Mutation trials on a nanobody against UPF0235 protein IRI77_36870

The target was UPF0235 protein IRI77_36870 from Bryobacterales: MDLDALRNSLKTDGRLALQIRVIPKSPKTQWAGELGDGSLKVKLAAVPEKGKANEELIRFLAGEFGVRRQQVEIVAGATNPHKQVRIIA

The starting nanobody, numbered sequentially along its chain, was: QVQLQESGGGLVQPGGSLRLSCAASGFTVSRYAMGWFRQAPGKEREFVAASNRGGGSTNYADSVKGRFTISTDNAKNTVYLQMNSLNSGDTAVYYCAAVHLYGLPGGTERIFDYWGQGTQVTVSS

Predicted starting complex, target first:
Amino acid sequence: MDLDALRNSLKTDGRLALQIRVIPKSPKTQWAGELGDGSLKVKLAAVPEKGKANEELIRFLAGEFGVRRQQVEIVAGATNPHKQVRIIA
Amino acid sequence: QVQLQESGGGLVQPGGSLRLSCAASGFTVSRYAMGWFRQAPGKEREFVAASNRGGGSTNYADSVKGRFTISTDNAKNTVYLQMNSLNSGDTAVYYCAAVHLYGLPGGTERIFDYWGQGTQVTVSS
């Protein structure tokens, strides 16, 4: 996984779309690799209920891409471990 | 300026085949996730097929698996939908869609940023 390439895409295009597979109930929120279809895995230090995992994912991605939380949207999969995310610079 | 132009729609008999084309300009199709959706009269637009960037992975609606194939021709910057064994349930306006996505689209139209104007496919006896 090449995080710098993703950051450059966001800077160049003003937007970035990611397919994310989340793994909740982890001791630390962190990147956990890439799947064969180009999807990215993220371990989340959050329980999978009451929107906690989604809030933690948004916080994490905002930090990793240097954007505010409002610039990160889960556009699909809010109740699913497979989430589609849009980031607008 | 990104544009998508569908073509290849028409009237076809049940059991027949048709290939839809989606010519892209303003971006390189191999760097984008591509999708096909369709909308029958009086129904919501529904997912048909998608591919990730580069076309290595594909996803199909259950109703079209084994009959439809999404593919690309990078030299022509064009995405195709090969439709075989057509039936009346396939009658719809077919839309091409694109997004710069890392991963395989899950069938939700909201992720797609760019859309064509559609091409009509009519399957009748």

All structures and binding effects here were computed, and would need experiments to confirm them.

Trial 1. Introducing S57N gave no real shift in predicted binding. Ser57, in the binder's CDR2, rested against Asp37 in a target loop, and asparagine did the same. The binder's His100 gained a backbone hydrogen bond to target Ala17, to no evident benefit. The parent was kept.

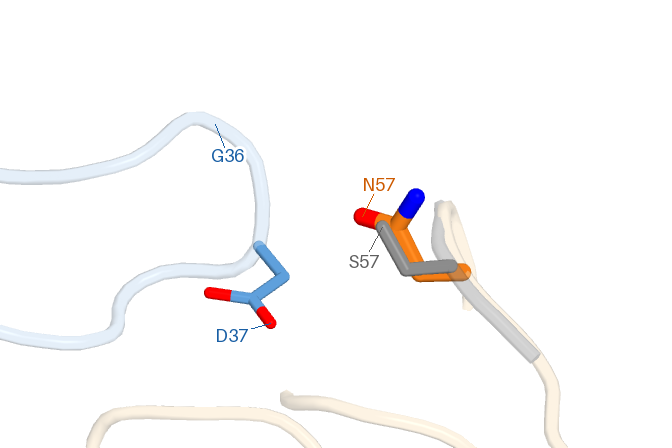
S57N beside target Gly36 and Asp37, with the old side chain in gray, the new one in orange and target residues in blue. The close-ups each come from a single predicted structure, whose polar contacts are dashed; only those that persist from model to model count as bonds in the text.

Trial 2. Modeling suggested that, upon G103S, the binder lost much of its affinity. Gly103 in CDR3 only grazed target Gln19, Asp37, Gly38 and Ser39, and the serine variant could not be placed reliably. There may have been no room for a side chain, or the loop may have needed a backbone shape that favors glycine.

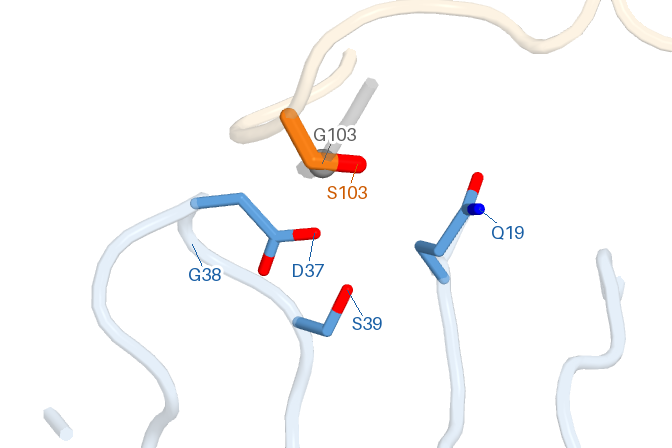
G103S with target Gln19, Asp37, Gly38 and Ser39.

Trial 3. In the G106P variant, the predicted interaction was greatly weakened. Gly106 in CDR3 had lightly brushed target Gln19 and Gln84, and with proline no dependable complex emerged. Proline restricts the backbone and lacks an amide hydrogen, either of which could have disturbed the loop.

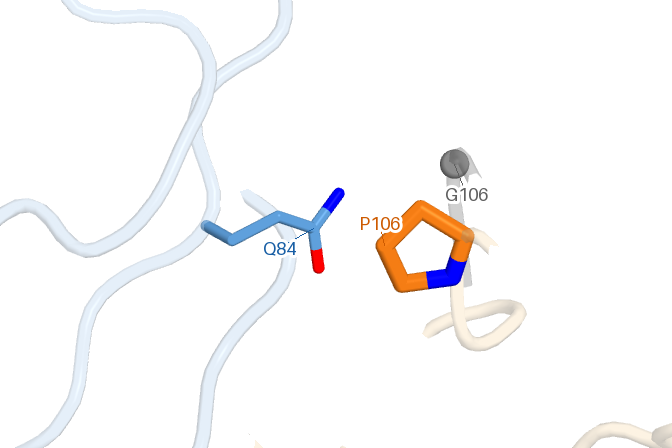
G106P near target Gln84.

Trial 4. The Y102R variant was predicted to bind far worse. Tyr102 in CDR3 lay against target Leu6, Leu16 and Leu18 and hydrogen-bonded to Ser9, while its backbone paired with strand residues Ala17 and Gln19. The arginine variant had no convincing bound position, probably because a flexible, charged chain was a poor substitute for a ring among leucines.

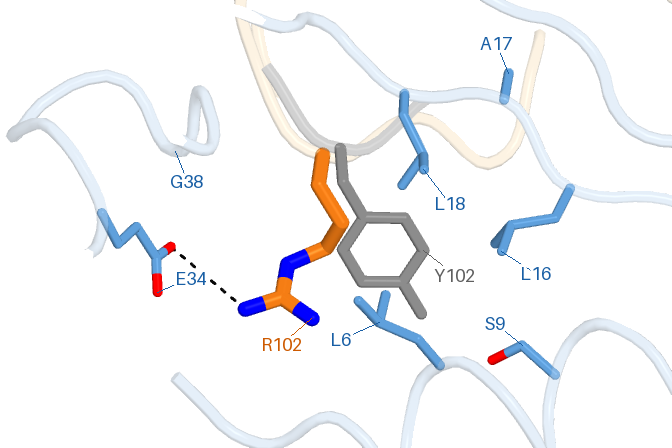
Y102R with target Leu6, Ser9, Leu16 and Leu18 among the surrounding residues.

Trial 5. Introducing R110S brought a decline in predicted binding. Arg110 in CDR3 formed a salt bridge with target Glu73 and hydrogen-bonded to the backbone of Val75, though it sat near the like-charged Arg86. Serine kept only the bond from its own backbone to Arg86. In this parent, removing the repulsion apparently did not repay the lost contacts.

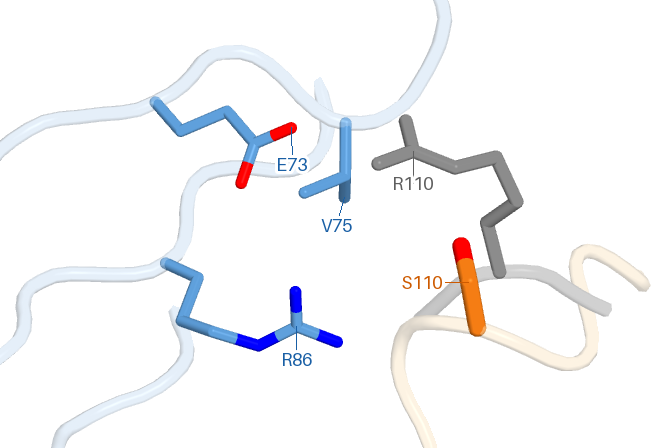
R110S with target Glu73, Val75 and Arg86.

Trial 6. Modeling suggested that, upon R110D, the binder lost affinity. Aspartate might have paired with target Arg86, but no salt bridge appeared. Like serine, it gave up the Glu73 and Val75 contacts and retained just the backbone bond to Arg86.

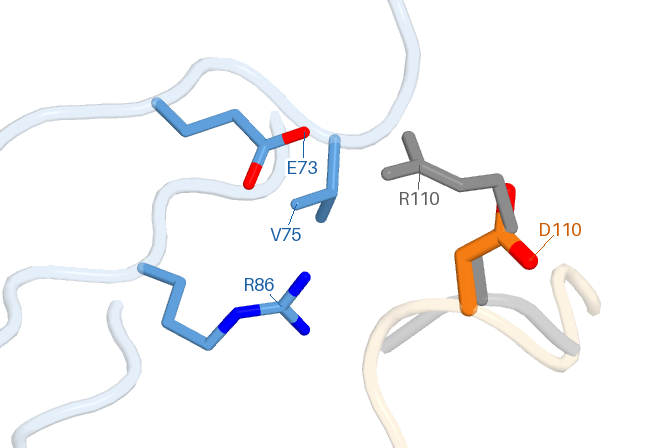
R110D with target Glu73, Val75 and Arg86.

Trial 7. In the L101F variant, the predicted interaction was preserved. Leu101 in CDR3 sat against target Ala17 and Leu18, and phenylalanine extended that contact to Gln19 and Gln84. Covering more of the strands was evidently not enough, and the parent stayed unchanged.

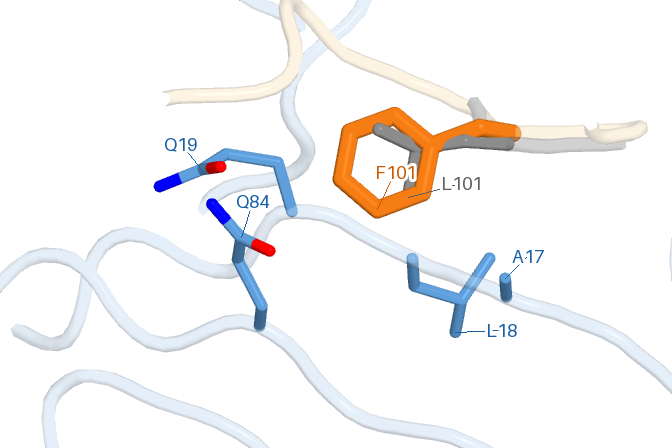
L101F with target Ala17, Leu18, Gln19 and Gln84.

Trial 8. The S57I variant was predicted to bind worse. Isoleucine touched target Asp37 just as serine had, so the contacts did not explain the decline. A branched hydrophobic group may have been a poor neighbor for a carboxylate.

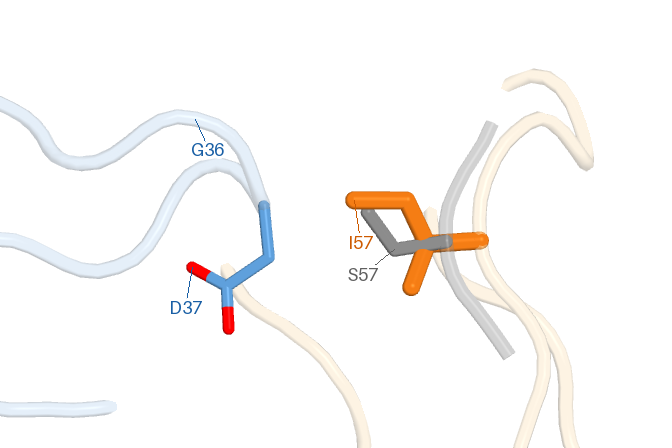
S57I beside target Gly36 and Asp37.

Trial 9. Introducing Y102T lowered predicted binding, and the model could not settle on a bound arrangement. Threonine had a hydroxyl but was probably too short to fill the space tyrosine occupied among target Leu6, Leu16 and Leu18. Together with Y102R, this pointed to a need for a large, mostly nonpolar side chain.

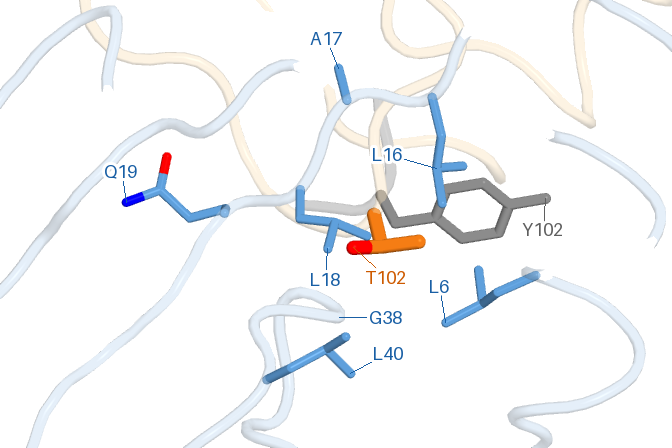
Y102T with target Leu6, Leu16 and Leu18 among the surrounding residues.

Trial 10. Modeling suggested that, upon Y102W, the binder gained affinity. Tryptophan kept the contacts with target Leu6, Leu16 and Leu18 and the backbone pairing with Ala17 and Gln19, but lost the hydrogen bond to Ser9. Filling this hydrophobic site with a broader ring seemed to matter more than that bond. The variant became the parent.

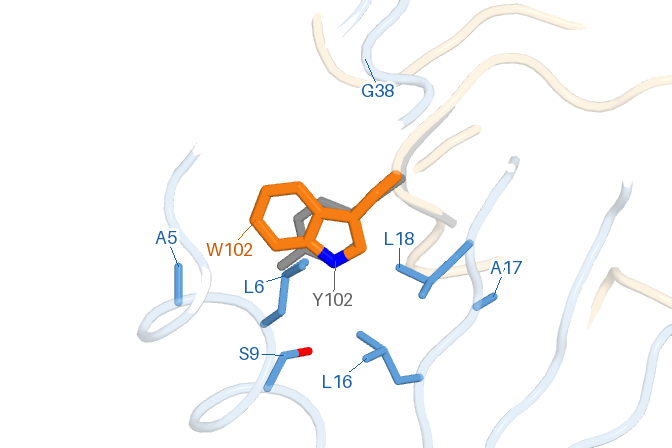
Y102W with target Leu6, Ser9, Leu16 and Leu18 among the surrounding residues.

Trial 11. In the L101M variant, the predicted interaction was greatly strengthened. Methionine kept leucine's contacts with target Ala17 and Leu18 and also reached Gln19 and Gln84. New hydrogen bonds formed from the binder's backbone: His100 to target Ala17, Leu104 to Gln19 and Gly106 to Gln84.

Phenylalanine had reached the same residues without benefit, although in an earlier parent. The slim, flexible methionine may therefore have helped by letting CDR3 settle more closely against the strands. The mutation was carried forward.

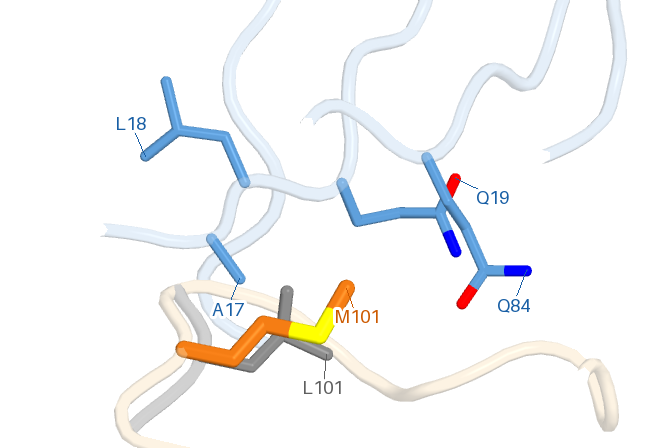
L101M with target Ala17, Leu18, Gln19 and Gln84.

Trial 12. The H100N variant was predicted to bind better. In the parent, His100 in CDR3 hydrogen-bonded to target helix residues Ser9 and Asp13, and its backbone paired with Ala17. Asparagine kept these bonds, nestled against Asp13 and added a hydrogen bond to the backbone of Arg15. The binder's Tyr32 in CDR1 also gained a bond to Asp13. The compact amide, both a donor and an acceptor, likely fitted this polar patch better than the ring. This became the parent, carrying H100N/L101M/Y102W.

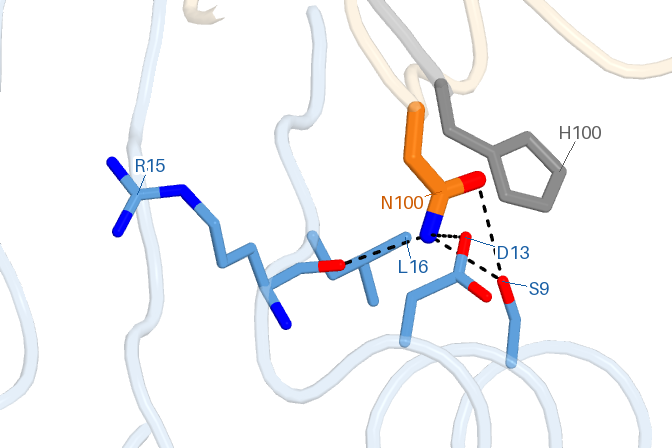
H100N with target Ser9, Asp13, Arg15 and Leu16.

Trial 13. Introducing M101W caused a steep drop in predicted binding. Methionine had spanned target Ala17, Leu18, Gln19 and Gln84, whereas the tryptophan variant yielded no trustworthy complex. Since phenylalanine had been tolerated earlier, the larger double ring probably exceeded the available space.

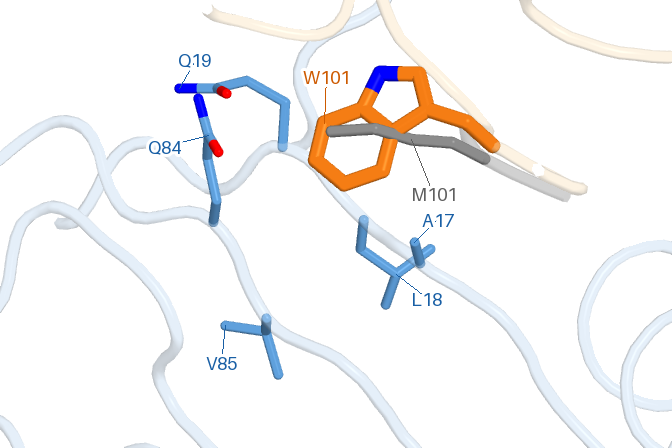
M101W with target Ala17, Leu18, Gln19, Gln84 and Val85.

Trial 14. Modeling suggested that, upon S57G, the binder retained its affinity. Glycine lost serine's contact with target Asp37 and made no lasting replacement, so that contact seemed to contribute little. The parent kept Ser57.

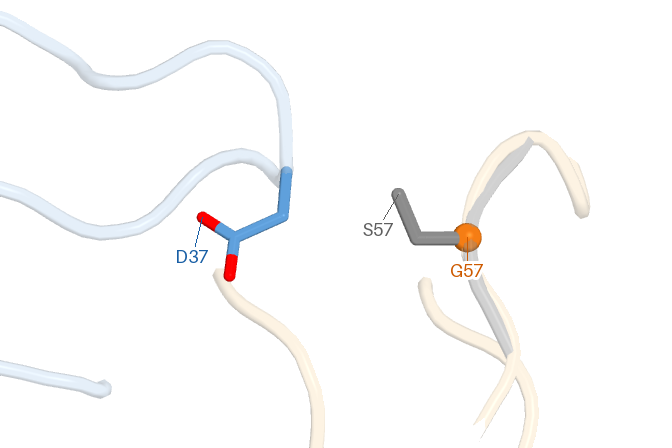
S57G near target Asp37.

Trial 15. In the P105L variant, the predicted interaction was weakened. Pro105 in CDR3 skimmed target Gln19 and Gln84, and leucine skimmed only Gln84. The wider interface shifted: the binder's Asn52 and Ser57 lost their hold on target Asp37, and Asn100 no longer lay snugly against Asp13. New contacts from binder Tyr32 to target Asp13, and from binder Trp102 to target Ala5 and Ser9, did not compensate. Proline had probably helped by holding the loop in shape.

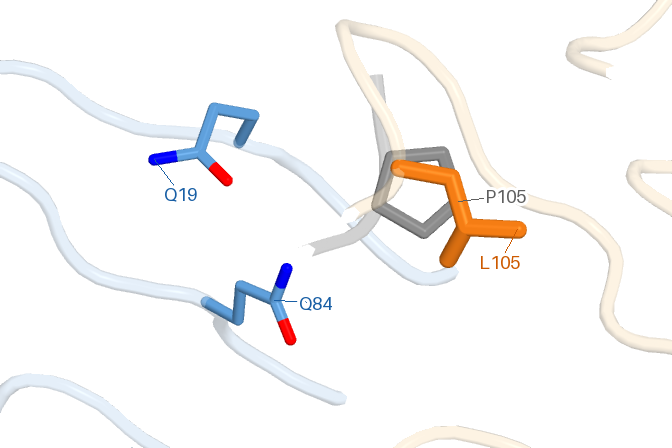
P105L with target Gln19 and Gln84.

Trial 16. The G106N variant was predicted to bind about the same. Asparagine kept glycine's backbone bond to target Gln84 and added side-chain packing and hydrogen bonding to it. However, binder Met101 lost contact with target Leu18, and binder Leu104 lost its backbone bond to target Gln19. Gains and losses appeared to cancel, and Gly106 stayed.

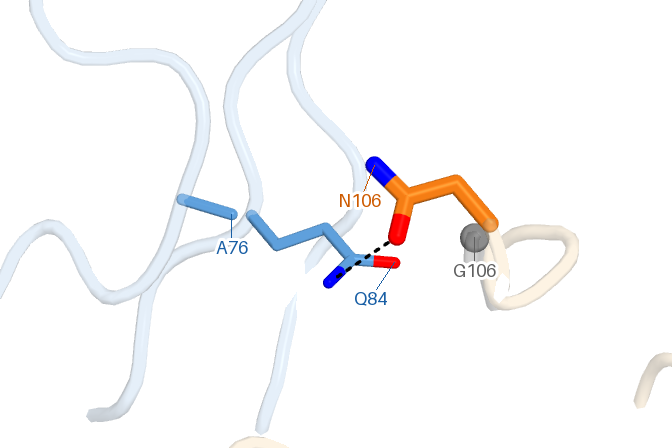
G106N with target Ala76 and Gln84.

Trial 17. Introducing T108G left predicted binding essentially unchanged. Thr108 in CDR3 had leaned on target Ala76, while glycine made no persistent contact, and binder Met101 slipped away from target Leu18. Neither contact seemed essential. The parent was retained.

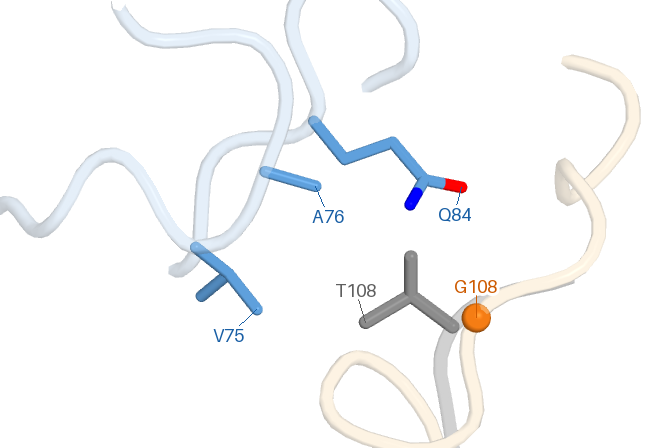
T108G with target Val75, Ala76 and Gln84.

Trial 18. Modeling suggested that, upon R110E, the binder kept about the same affinity. Glutamate lost arginine's salt bridge to target Glu73 and its packing on Val75, removed the repulsion with Arg86, and kept only the backbone bond to Arg86. Serine and aspartate had kept that same bond yet fared worse, so the contacts did not explain the difference. The longer side chain or the improved parent may have cushioned the loss. Arg110 was retained.

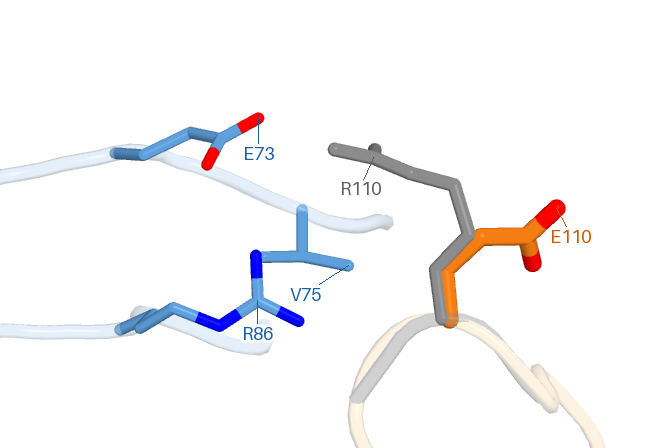
R110E with target Glu73, Val75 and Arg86.

The best design was H100N/L101M/Y102W, which had a confidently modeled interface and was predicted to bind far better than the starting nanobody: QVQLQESGGGLVQPGGSLRLSCAASGFTVSRYAMGWFRQAPGKEREFVAASNRGGGSTNYADSVKGRFTISTDNAKNTVYLQMNSLNSGDTAVYYCAAVNMWGLPGGTERIFDYWGQGTQVTVSS

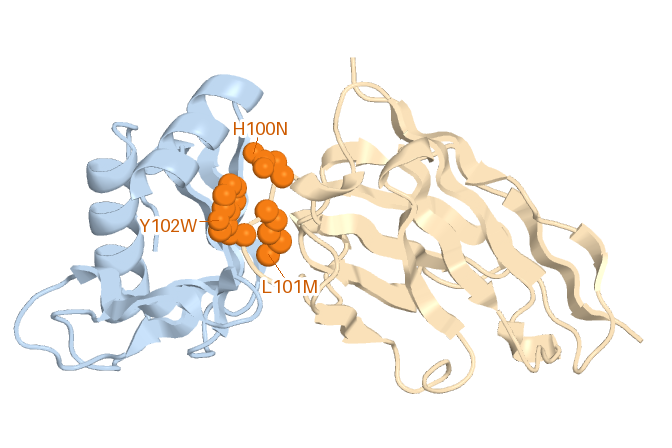
The final complex, with the target in pale blue, the binder in pale orange and the side chains that differ from the start as orange spheres.

For this target, the predictions favored a CDR3 whose backbone paired with target Ala17 and Gln19, with binder positions 100 to 102 fitted to the surfaces alongside. Position 100 did best with a compact amide for target Ser9, Asp13 and the Arg15 backbone. Position 101 did best with flexible methionine across target Ala17 to Gln19 and Gln84. Position 102 wanted a large aromatic, preferably tryptophan, at the target's leucine cluster. The predictions also favored keeping Gly103 and Pro105, probably for loop shape, and glycine or asparagine at 106.

Arginine at 110, facing target Glu73, was never bettered, though glutamate matched it in the improved parent. The binder's Ile111 covered target Ala17, Val75 and Gln84, and its Asp113 formed salt bridges with target Arg15 and Arg86, but neither was varied. The side chains of binder Ser57 and Thr108 appeared dispensable. The models argued against a hydrophobic branch at 57, tryptophan at 101, a charged or small residue at 102, even a serine side chain at 103, leucine at 105, proline at 106, and short polar or acidic residues at 110.